Mutating an antibody Fv against a HicA family toxin

An arginine on a helix, ringed by acidic antibody side chains, marks this site on the target, a type II toxin-antitoxin system HicA family toxin from Methylobacterium. All structures and changes in binding described here are computed, not measured.

Target sequence: MAAVTPAAAIDRARALLVAEGFVEVGQGTRGESFYFSLPGAEGQLRVANHPRTPRQRLKHPEVVASLVVAEPLSEAALRGRLSATLRDFRARRGQPTMAIKPPRQL

Starting Fv: VH: QVQLKQSGAELMKPGASVKISCKATGYTFKNSLTEWVKQRPGHGLEWIGEIAPGRGISNYNEKFKGKATLTADTSSNTAYMQLSSLTSEDSAVYYCARIEWDDDDDDDDPGMDFWGQGTSVTVSS VL: DIQLTQSPASLSASVGETVTITCRASGNIGIAVAWYQQKQGKSPQLLVYNDAILADGVPSRFSGSGSGTQYSLKINSLQPEDFGNYYCQHGGGLPFTFGGGTKLELK

Folding the sequences together gives this model.
Amino acid sequence: MAAVTPAAAIDRARALLVAEGFVEVGQGTRGESFYFSLPGAEGQLRVANHPRTPRQRLKHPEVVASLVVAEPLSEAALRGRLSATLRDFRARRGQPTMAIKPPRQL
Amino acid sequence: QVQLKQSGAELMKPGASVKISCKATGYTFKNSLTEWVKQRPGHGLEWIGEIAPGRGISNYNEKFKGKATLTADTSSNTAYMQLSSLTSEDSAVYYCARIEWDDDDDDDDPGMDFWGQGTSVTVSS
Amino acid sequence: DIQLTQSPASLSASVGETVTITCRASGNIGIAVAWYQQKQGKSPQLLVYNDAILADGVPSRFSGSGSGTQYSLKINSLQPEDFGNYYCQHGGGLPFTFGGGTKLELK
Repeated sequence: MAAVTPAAAIDRARALLVAEGFVEVGQGTRGESFYFSLPGAEGQLRVANHPRTPRQRLKHPEVVASLVVAEPLSEAALRGRLSATLRDFRARRGQPTMAIKPPRQL
Repeated sequence: QVQLKQSGAELMKPGASVKISCKATGYTFKNSLTEWVKQRPGHGLEWIGEIAPGRGISNYNEKFKGKATLTADTSSNTAYMQLSSLTSEDSAVYYCARIEWDDDDDDDDPGMDFWGQGTSVTVSS
Repeated sequence: DIQLTQSPASLSASVGETVTITCRASGNIGIAVAWYQQKQGKSPQLLVYNDAILADGVPSRFSGSGSGTQYSLKINSLQPEDFGNYYCQHGGGLPFTFGGGTKLELK
């Protein structure tokens, strides 16, 4: 199966997430990252063509799973990575509030 | 009218400590990042660290841990950097700069959009 | 640490020319590249952040591009005020290192 561009793979992942009941709740400034919530669950799932920076991770601790597609992928590889990301999201939404840090005040 | 005003030039003896100030006006100082940068001829720009007192953020380049201490006074909107145990290697121009923190931007990693004028530190040999 | 290799170290060009400065990272840094201009005796000024977004007030003849480990700053139709030093910086991981700089001189 032929690989598709990161943008095409991300568009496909977005459609698959909607089919799984997720709702897209945000996008990054460049239109290259997309944020999803699942009604009734805490946390967000991210799909993007780039990893988050240390500052972005501190800023948005509500993101508990991220699918990064930085290179062309086949449909099968995409579905495999998405399945792993969904397992991460499912595992984190049942956890106590330990991975989300509020900004420290001075 | 964002502005960062740094304290004046310092001539120091080896082994001393110096504290550089960076007074911010025109923005919500405590919620933004204040960055510190060192510039020596032949070494380009070196990132020292950052602080956002209202966010509980303090990050250092490991190279500068033990050398630089970043603090802030939110009542005066002033960031400070203290350099300890000065040597000739610490002779440089030091800049403070702002990175704005926008809580609503999901993917933004902005740059240092406003800089202080620089503080020259000279350590006599 | 992620290191940035900036090239060329110096560059001579004429007004009206187009130049490109490159910055190569030792690891994937995502969209966290910023570019700064520093003129003699002045503080650095932000030109580009998030790889390709122009800072406020920066002329459109400046553009940033790149992904993964390879990033570029392009200056179309050089103006006299564009000569000076240029630095890339990454925010992809601590420490947030700068490239070694490029001196852009009038030919």

Numbering runs sequentially along each chain. Antibody residues are marked VH or VL, and unmarked residues are the target's. At the start, that arginine, Arg55, forms salt bridges with VH Glu35, VH Glu50 and VH Asp109. Each variant is compared with the parent sequence, the best design so far, and only an improvement replaces it.

Q: In VH R55Y + VH D108Q + VL G91E, the original VH Arg55 has no steady contact, VH Asp108 grazes Gln56 and Lys59, and VL Gly91 grazes Thr53 and Pro54. Does this variant improve binding?

A: No, predicted binding is worse. No reliable pose emerges, so contacts cannot identify the cause.

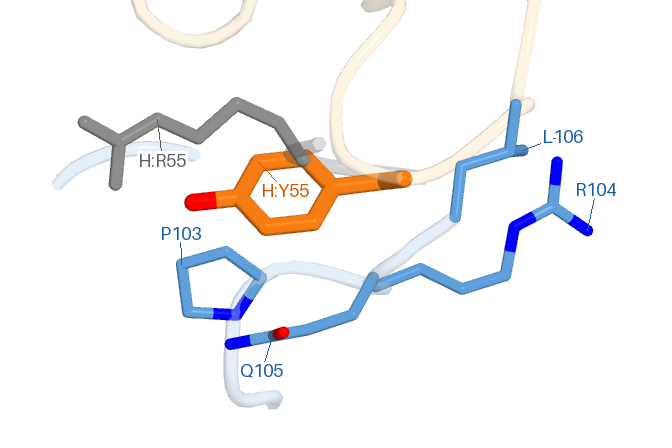
VH R55Y is laid onto the parent pose near target Pro103, Arg104, Gln105 and Leu106, with the old side chain gray, the new one orange and target residues blue. These views use one predicted model apiece and draw its polar contacts as dashes; a bond that most other predictions lack is treated as absent in the text.

Q: VH Asp109 in CDR-H3 packs against and hydrogen-bonds to Thr53, besides pairing with Arg55. If VH D109L were the only change, would binding remain the same?

A: No, it is predicted to decrease. The variant's pose is uncertain, but leucine cannot supply the polar bonds that probably help hold the starting arrangement.

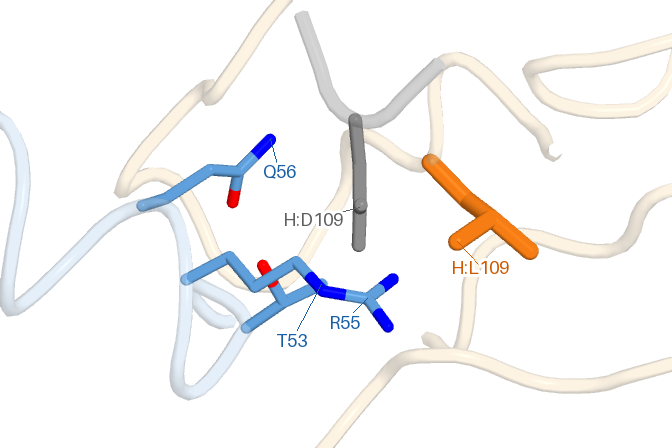
VH D109L is laid onto the parent pose beside target Thr53, Arg55 and Gln56.

Q: VH A52N + VH I57L changes CDR-H2 residues that have no steady target contact. Does it hurt binding?

A: No, it is predicted to help, and both mutations are kept. The pose shifts: VH Asn52 packs against Leu58 and hydrogen-bonds to its backbone, VH Leu57 meets Pro61, and VH Arg55 pairs with Glu62. Engaging this loop probably outweighs losses such as the VH Asp107 salt bridge to Arg46, though neither mutation can be credited alone.

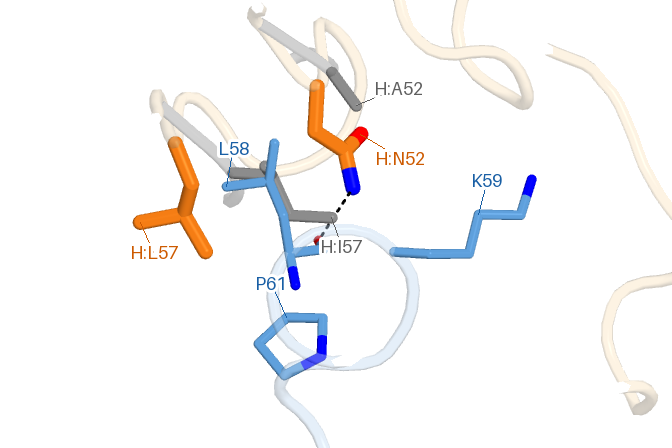
VH A52N + VH I57L appears near target Leu58, Lys59 and Pro61, with the old binder laid onto the new pose.

Q: VH Trp101 in CDR-H3 rests against Arg55 and Lys59. Does VH W101Q improve binding?

A: No, modelled binding worsens. Glutamine still touches Lys59 and bonds to its backbone but leaves Arg55, while VH Asp106 loses contacts with His50 and Arg52. A broad ring likely covers the long basic side chains better.

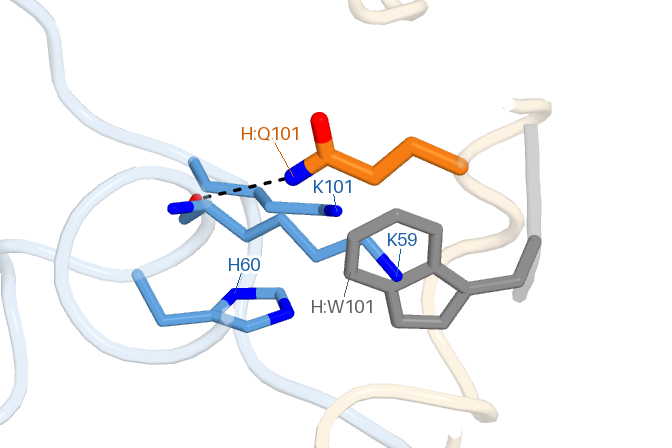
VH W101Q appears near target Lys59, His60 and Lys101, with the old binder laid onto the new pose.

Q: VH Leu57 touches Pro61, VH Asp106 hydrogen-bonds to Tyr35, His50 and Gln56, and VL Phe96 lies against Pro54 and Arg55. With VH L57F + VH D106N + VL F96Y, would binding remain the same?

A: No, it is predicted to fall sharply. Without a dependable pose, the loss cannot be traced to any one mutation.

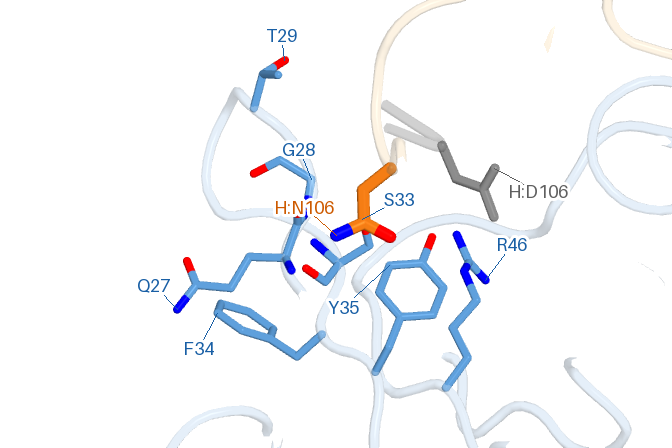
VH D106N is laid onto the parent pose near target Gln27, Ser33, Tyr35 and Arg46.

Q: VH Asn52 holds Leu58 through packing and a hydrogen bond. Does VH N52V hurt binding?

A: Yes, predicted binding suffers, and the pose is unresolved. Valine's side chain cannot hydrogen-bond, which suggests that the link to the Leu58 backbone matters.

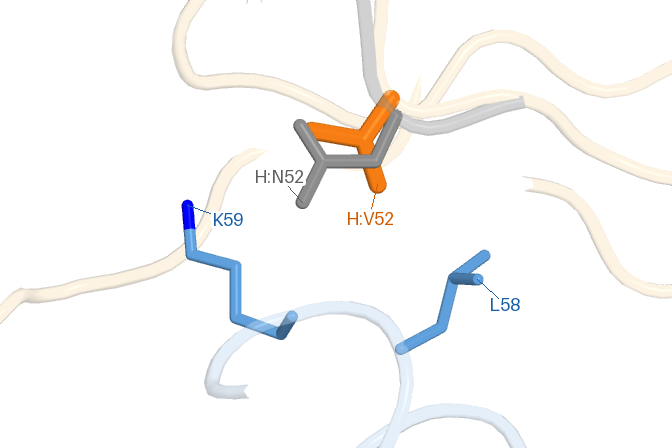
VH N52V is laid onto the parent pose beside target Leu58 and Lys59.

Q: VL Phe96 in CDR-L3 lies against Pro54 and Arg55. Does VL F96Y alone improve binding?

A: Yes, predicted binding improves, and the mutation is kept. Tyrosine stays against Arg55 and hydrogen-bonds to its backbone, while VH Asp107 gains contacts from Gly31 to Ser33. The hydroxyl probably adds an anchor without sacrificing the ring. The earlier loss with this mutation therefore seems due to its companions or the combination.

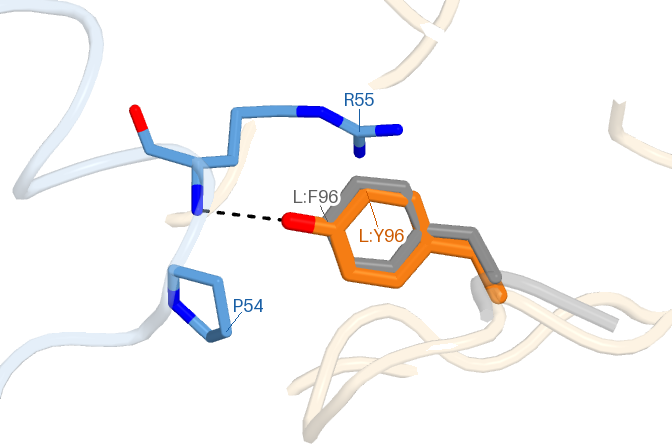
VL F96Y is shown with target Pro54 and Arg55.

Q: VH Ser32 in CDR-H1 only brushes Lys59. If VH S32V were the only change, would binding remain the same?

A: Yes, computed binding stays about the same, so serine remains. Valine also just brushes Lys59, probably too lightly to matter.

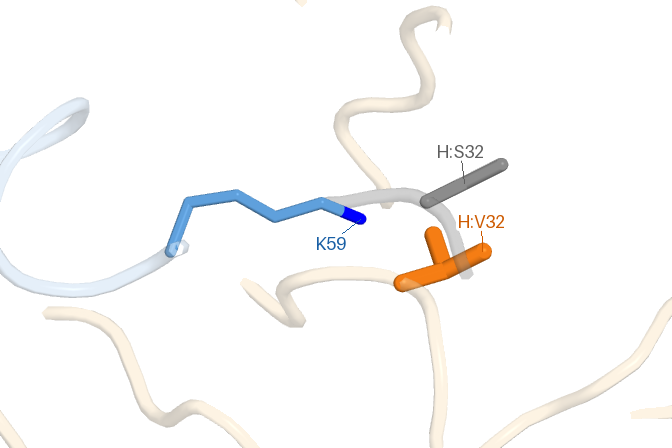
VH S32V is shown with target Lys59.

Q: VH Leu33 packs against Arg55 and Leu58, VL Leu94 touches Pro54, and VL Tyr96 holds Arg55. Does VH L33N + VL L94V + VL Y96V hurt binding?

A: Yes, predicted binding suffers greatly, and no trustworthy pose results. Smaller or more polar side chains plausibly strip packing from the helix, but their separate effects are unknown.

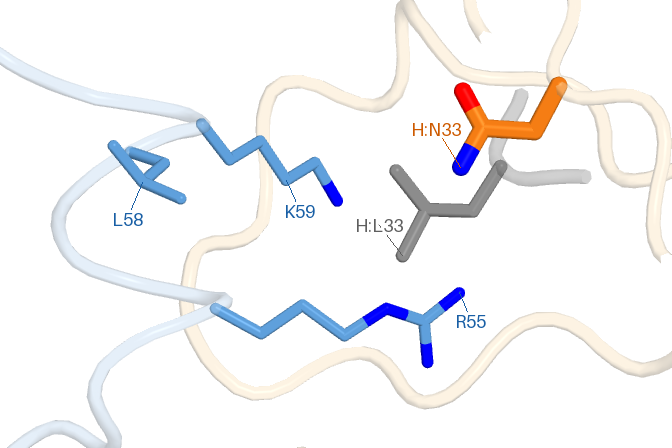
VH L33N is shown with target Arg55, Leu58 and Lys59.

Q: VH Asp106 in CDR-H3 hydrogen-bonds to Tyr35, touches Arg52, and bonds through its backbone to His50 and Gln56. Does VH D106P improve binding?

A: Yes, modelled binding improves, and proline joins the parent sequence. In a shifted pose it packs against Gln27 and Tyr35. VH Asp107 trades contacts with Arg30 and Gly31 for hydrogen bonds to Tyr35 and Gln56 and a restored salt bridge with Arg46. Proline's rigidity may set the loop so that this neighbor fits better.

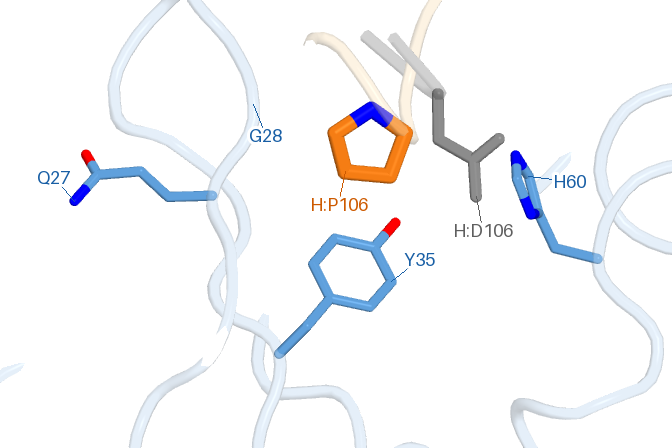
VH D106P appears near target Gln27, Gly28, Tyr35 and His60, with the old binder laid onto the new pose.

Q: VH Ser58 skims Leu58, VH Asp109 now only grazes Thr53, Arg55 and Gln56, and VL Gly93 skims Pro54. With VH S58T + VH D109L + VL G93S, would binding remain the same?

A: No, it is predicted to increase, and all three mutations are kept. The new residues hardly touch the target, so contacts explain little, although VH Leu57 gains packing against Leu58. Unlike in the starting design, VH Asp109 has no salt bridge to lose here, which may be why leucine is now tolerated.

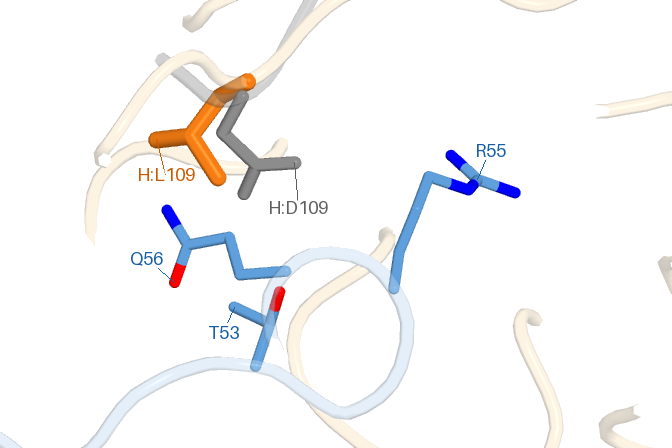
VH D109L is shown with target Thr53, Arg55 and Gln56.

Q: VH Trp101 now covers Arg55, Gln56 and Lys59 and hydrogen-bonds to His60, while VL Ile53 has no lasting contact. Does VH W101I + VL I53N hurt binding?

A: Yes, predicted binding suffers. VH Ile101 reaches only Lys59, and VL Asn53 makes no steady contact. Losing tryptophan is the likelier cause, in line with VH W101Q, though this pair does not isolate it.

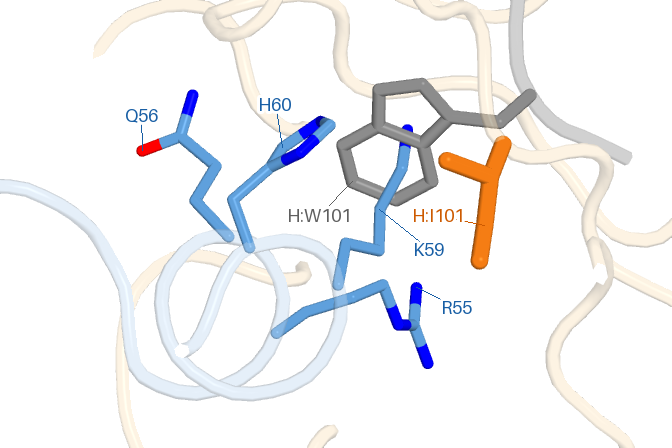
VH W101I is shown with target Arg55, Gln56, Lys59 and His60.

Q: VH Arg55 touches Pro61 and pairs with Glu62, VH Glu100 has no steady contact, and VL Gly91 grazes Thr53 and Pro54. Does VH R55Y + VH E100P + VL G91S improve binding?

A: No, the prediction is roughly neutral, and the parent sequence stands. VH Tyr55 packs against Pro61 and Pro96, the VH Pro100 backbone bonds to Lys59, and VL Ser91 stays peripheral. These gains may just offset losses that include the Glu62 salt bridge.

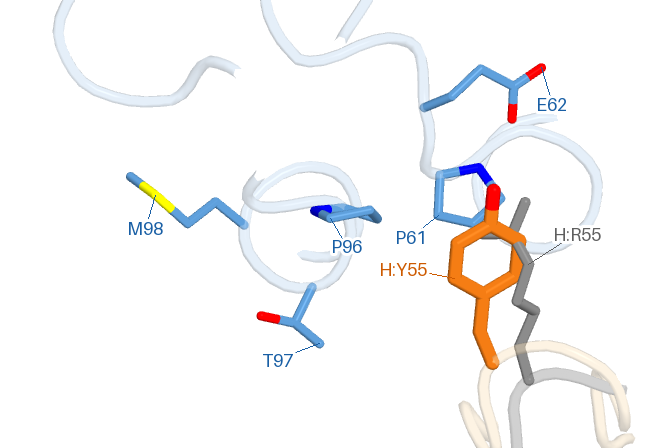
VH R55Y is shown with target Pro61, Glu62, Pro96, Thr97 and Met98.

Q: VH Ile51 brushes Leu58, VL Ser93 brushes Pro54, and VL Tyr96 packs against Pro54 and Arg55, bonding to the latter's backbone. With VH I51Y + VL S93L + VL Y96W, would binding remain the same?

A: No, it is predicted to drop steeply, leaving no reliable pose. All three side chains grow and the VL Tyr96 hydroxyl disappears, so crowding or a lost hydrogen bond could be responsible.

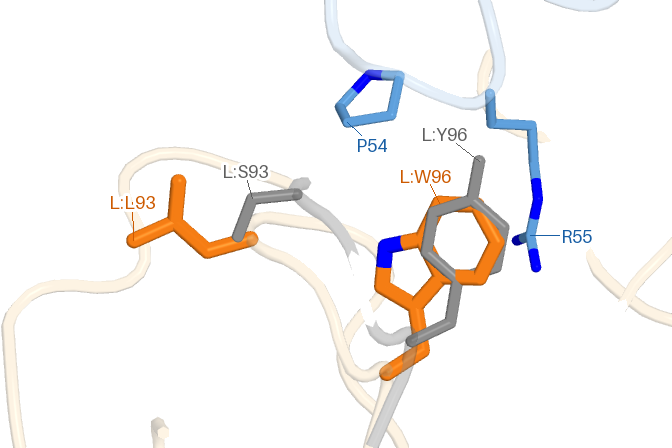
VL Y96W + VL S93L is shown with target Pro54 and Arg55.

Q: VH Glu35 in CDR-H1 forms a salt bridge with Arg55. Does VH E35D hurt binding?

A: No, the computed effect is essentially neutral, and glutamate stays. Aspartate keeps the salt bridge, suggesting that either acid can reach the arginine.

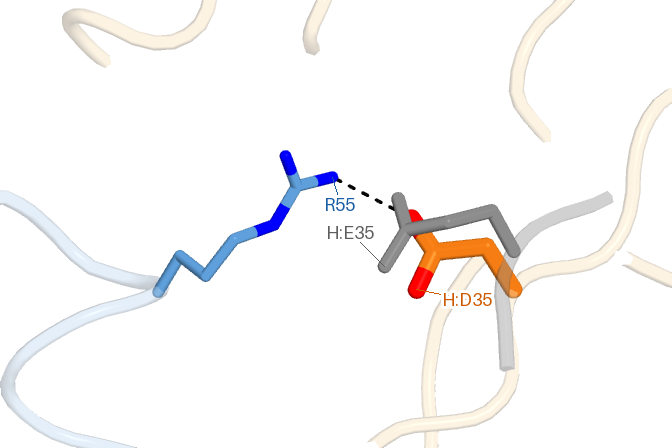
VH E35D is shown with target Arg55.

Q: VH Leu33 in CDR-H1 sits against Arg55 and Leu58. Does VH L33F improve binding?

A: No, predicted binding is worse. The pose shifts, phenylalanine meets Arg30 instead, and VH Glu50 and VH Asn52 lose contacts with Leu58. The ring is probably too bulky for the space beside the helix.

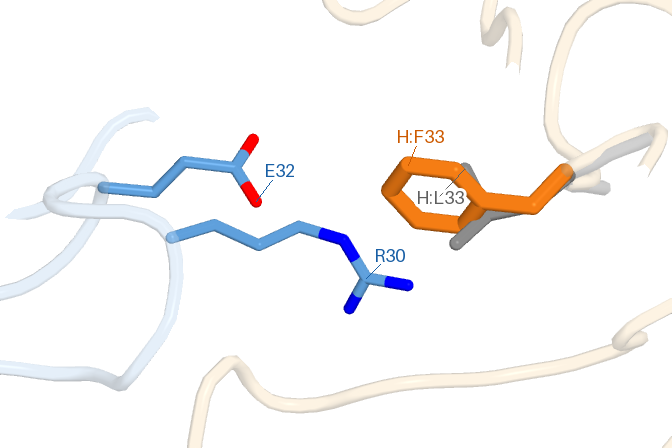
VH L33F appears near target Arg30 and Glu32, with the old binder laid onto the new pose.

The best design carries VH A52N + VH I57L + VH S58T + VH D106P + VH D109L + VL G93S + VL F96Y. It is predicted to bind far better than the start, with a confidently modelled interface.

Final Fv: VH: QVQLKQSGAELMKPGASVKISCKATGYTFKNSLTEWVKQRPGHGLEWIGEINPGRGLTNYNEKFKGKATLTADTSSNTAYMQLSSLTSEDSAVYYCARIEWDDDDPDDLPGMDFWGQGTSVTVSS VL: DIQLTQSPASLSASVGETVTITCRASGNIGIAVAWYQQKQGKSPQLLVYNDAILADGVPSRFSGSGSGTQYSLKINSLQPEDFGNYYCQHGGSLPYTFGGGTKLELK

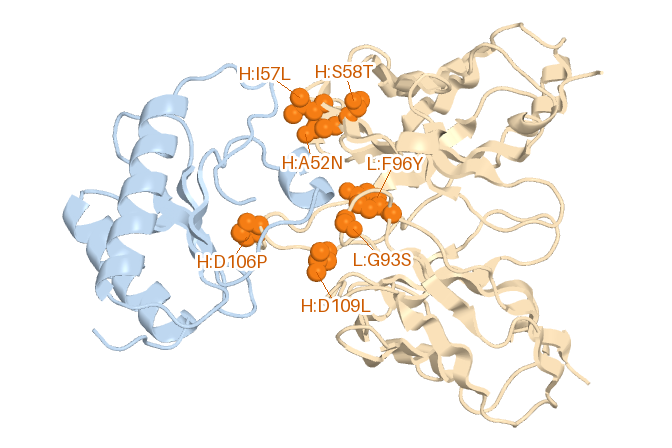
The final complex shows the target in pale blue, the binder in pale orange and side chains that differ from the start as orange spheres.

The predictions favor a binder that encloses the target helix from Pro54 to Lys59. Arg55 suits acids at VH 35 and VH 50, a broad tryptophan at VH 101, and a tyrosine at VL 96 that bonds to its backbone. Leu58 and nearby Pro61 suit leucines at VH 33 and VH 57, with a hydrogen-bonding asparagine at VH 52. On the strands, proline at VH 106 followed by aspartate at VH 107 engages Tyr35 and Arg46.

The predictions disfavor a smaller residue at VH 101, an aromatic ring at VH 33, valine at VH 52, and shrinking or enlarging several residues around the helix at once. They also favor checking the current pose before removing a charge, since leucine at VH 109 is costly when it replaces a salt-bridged aspartate and acceptable once that bridge is gone.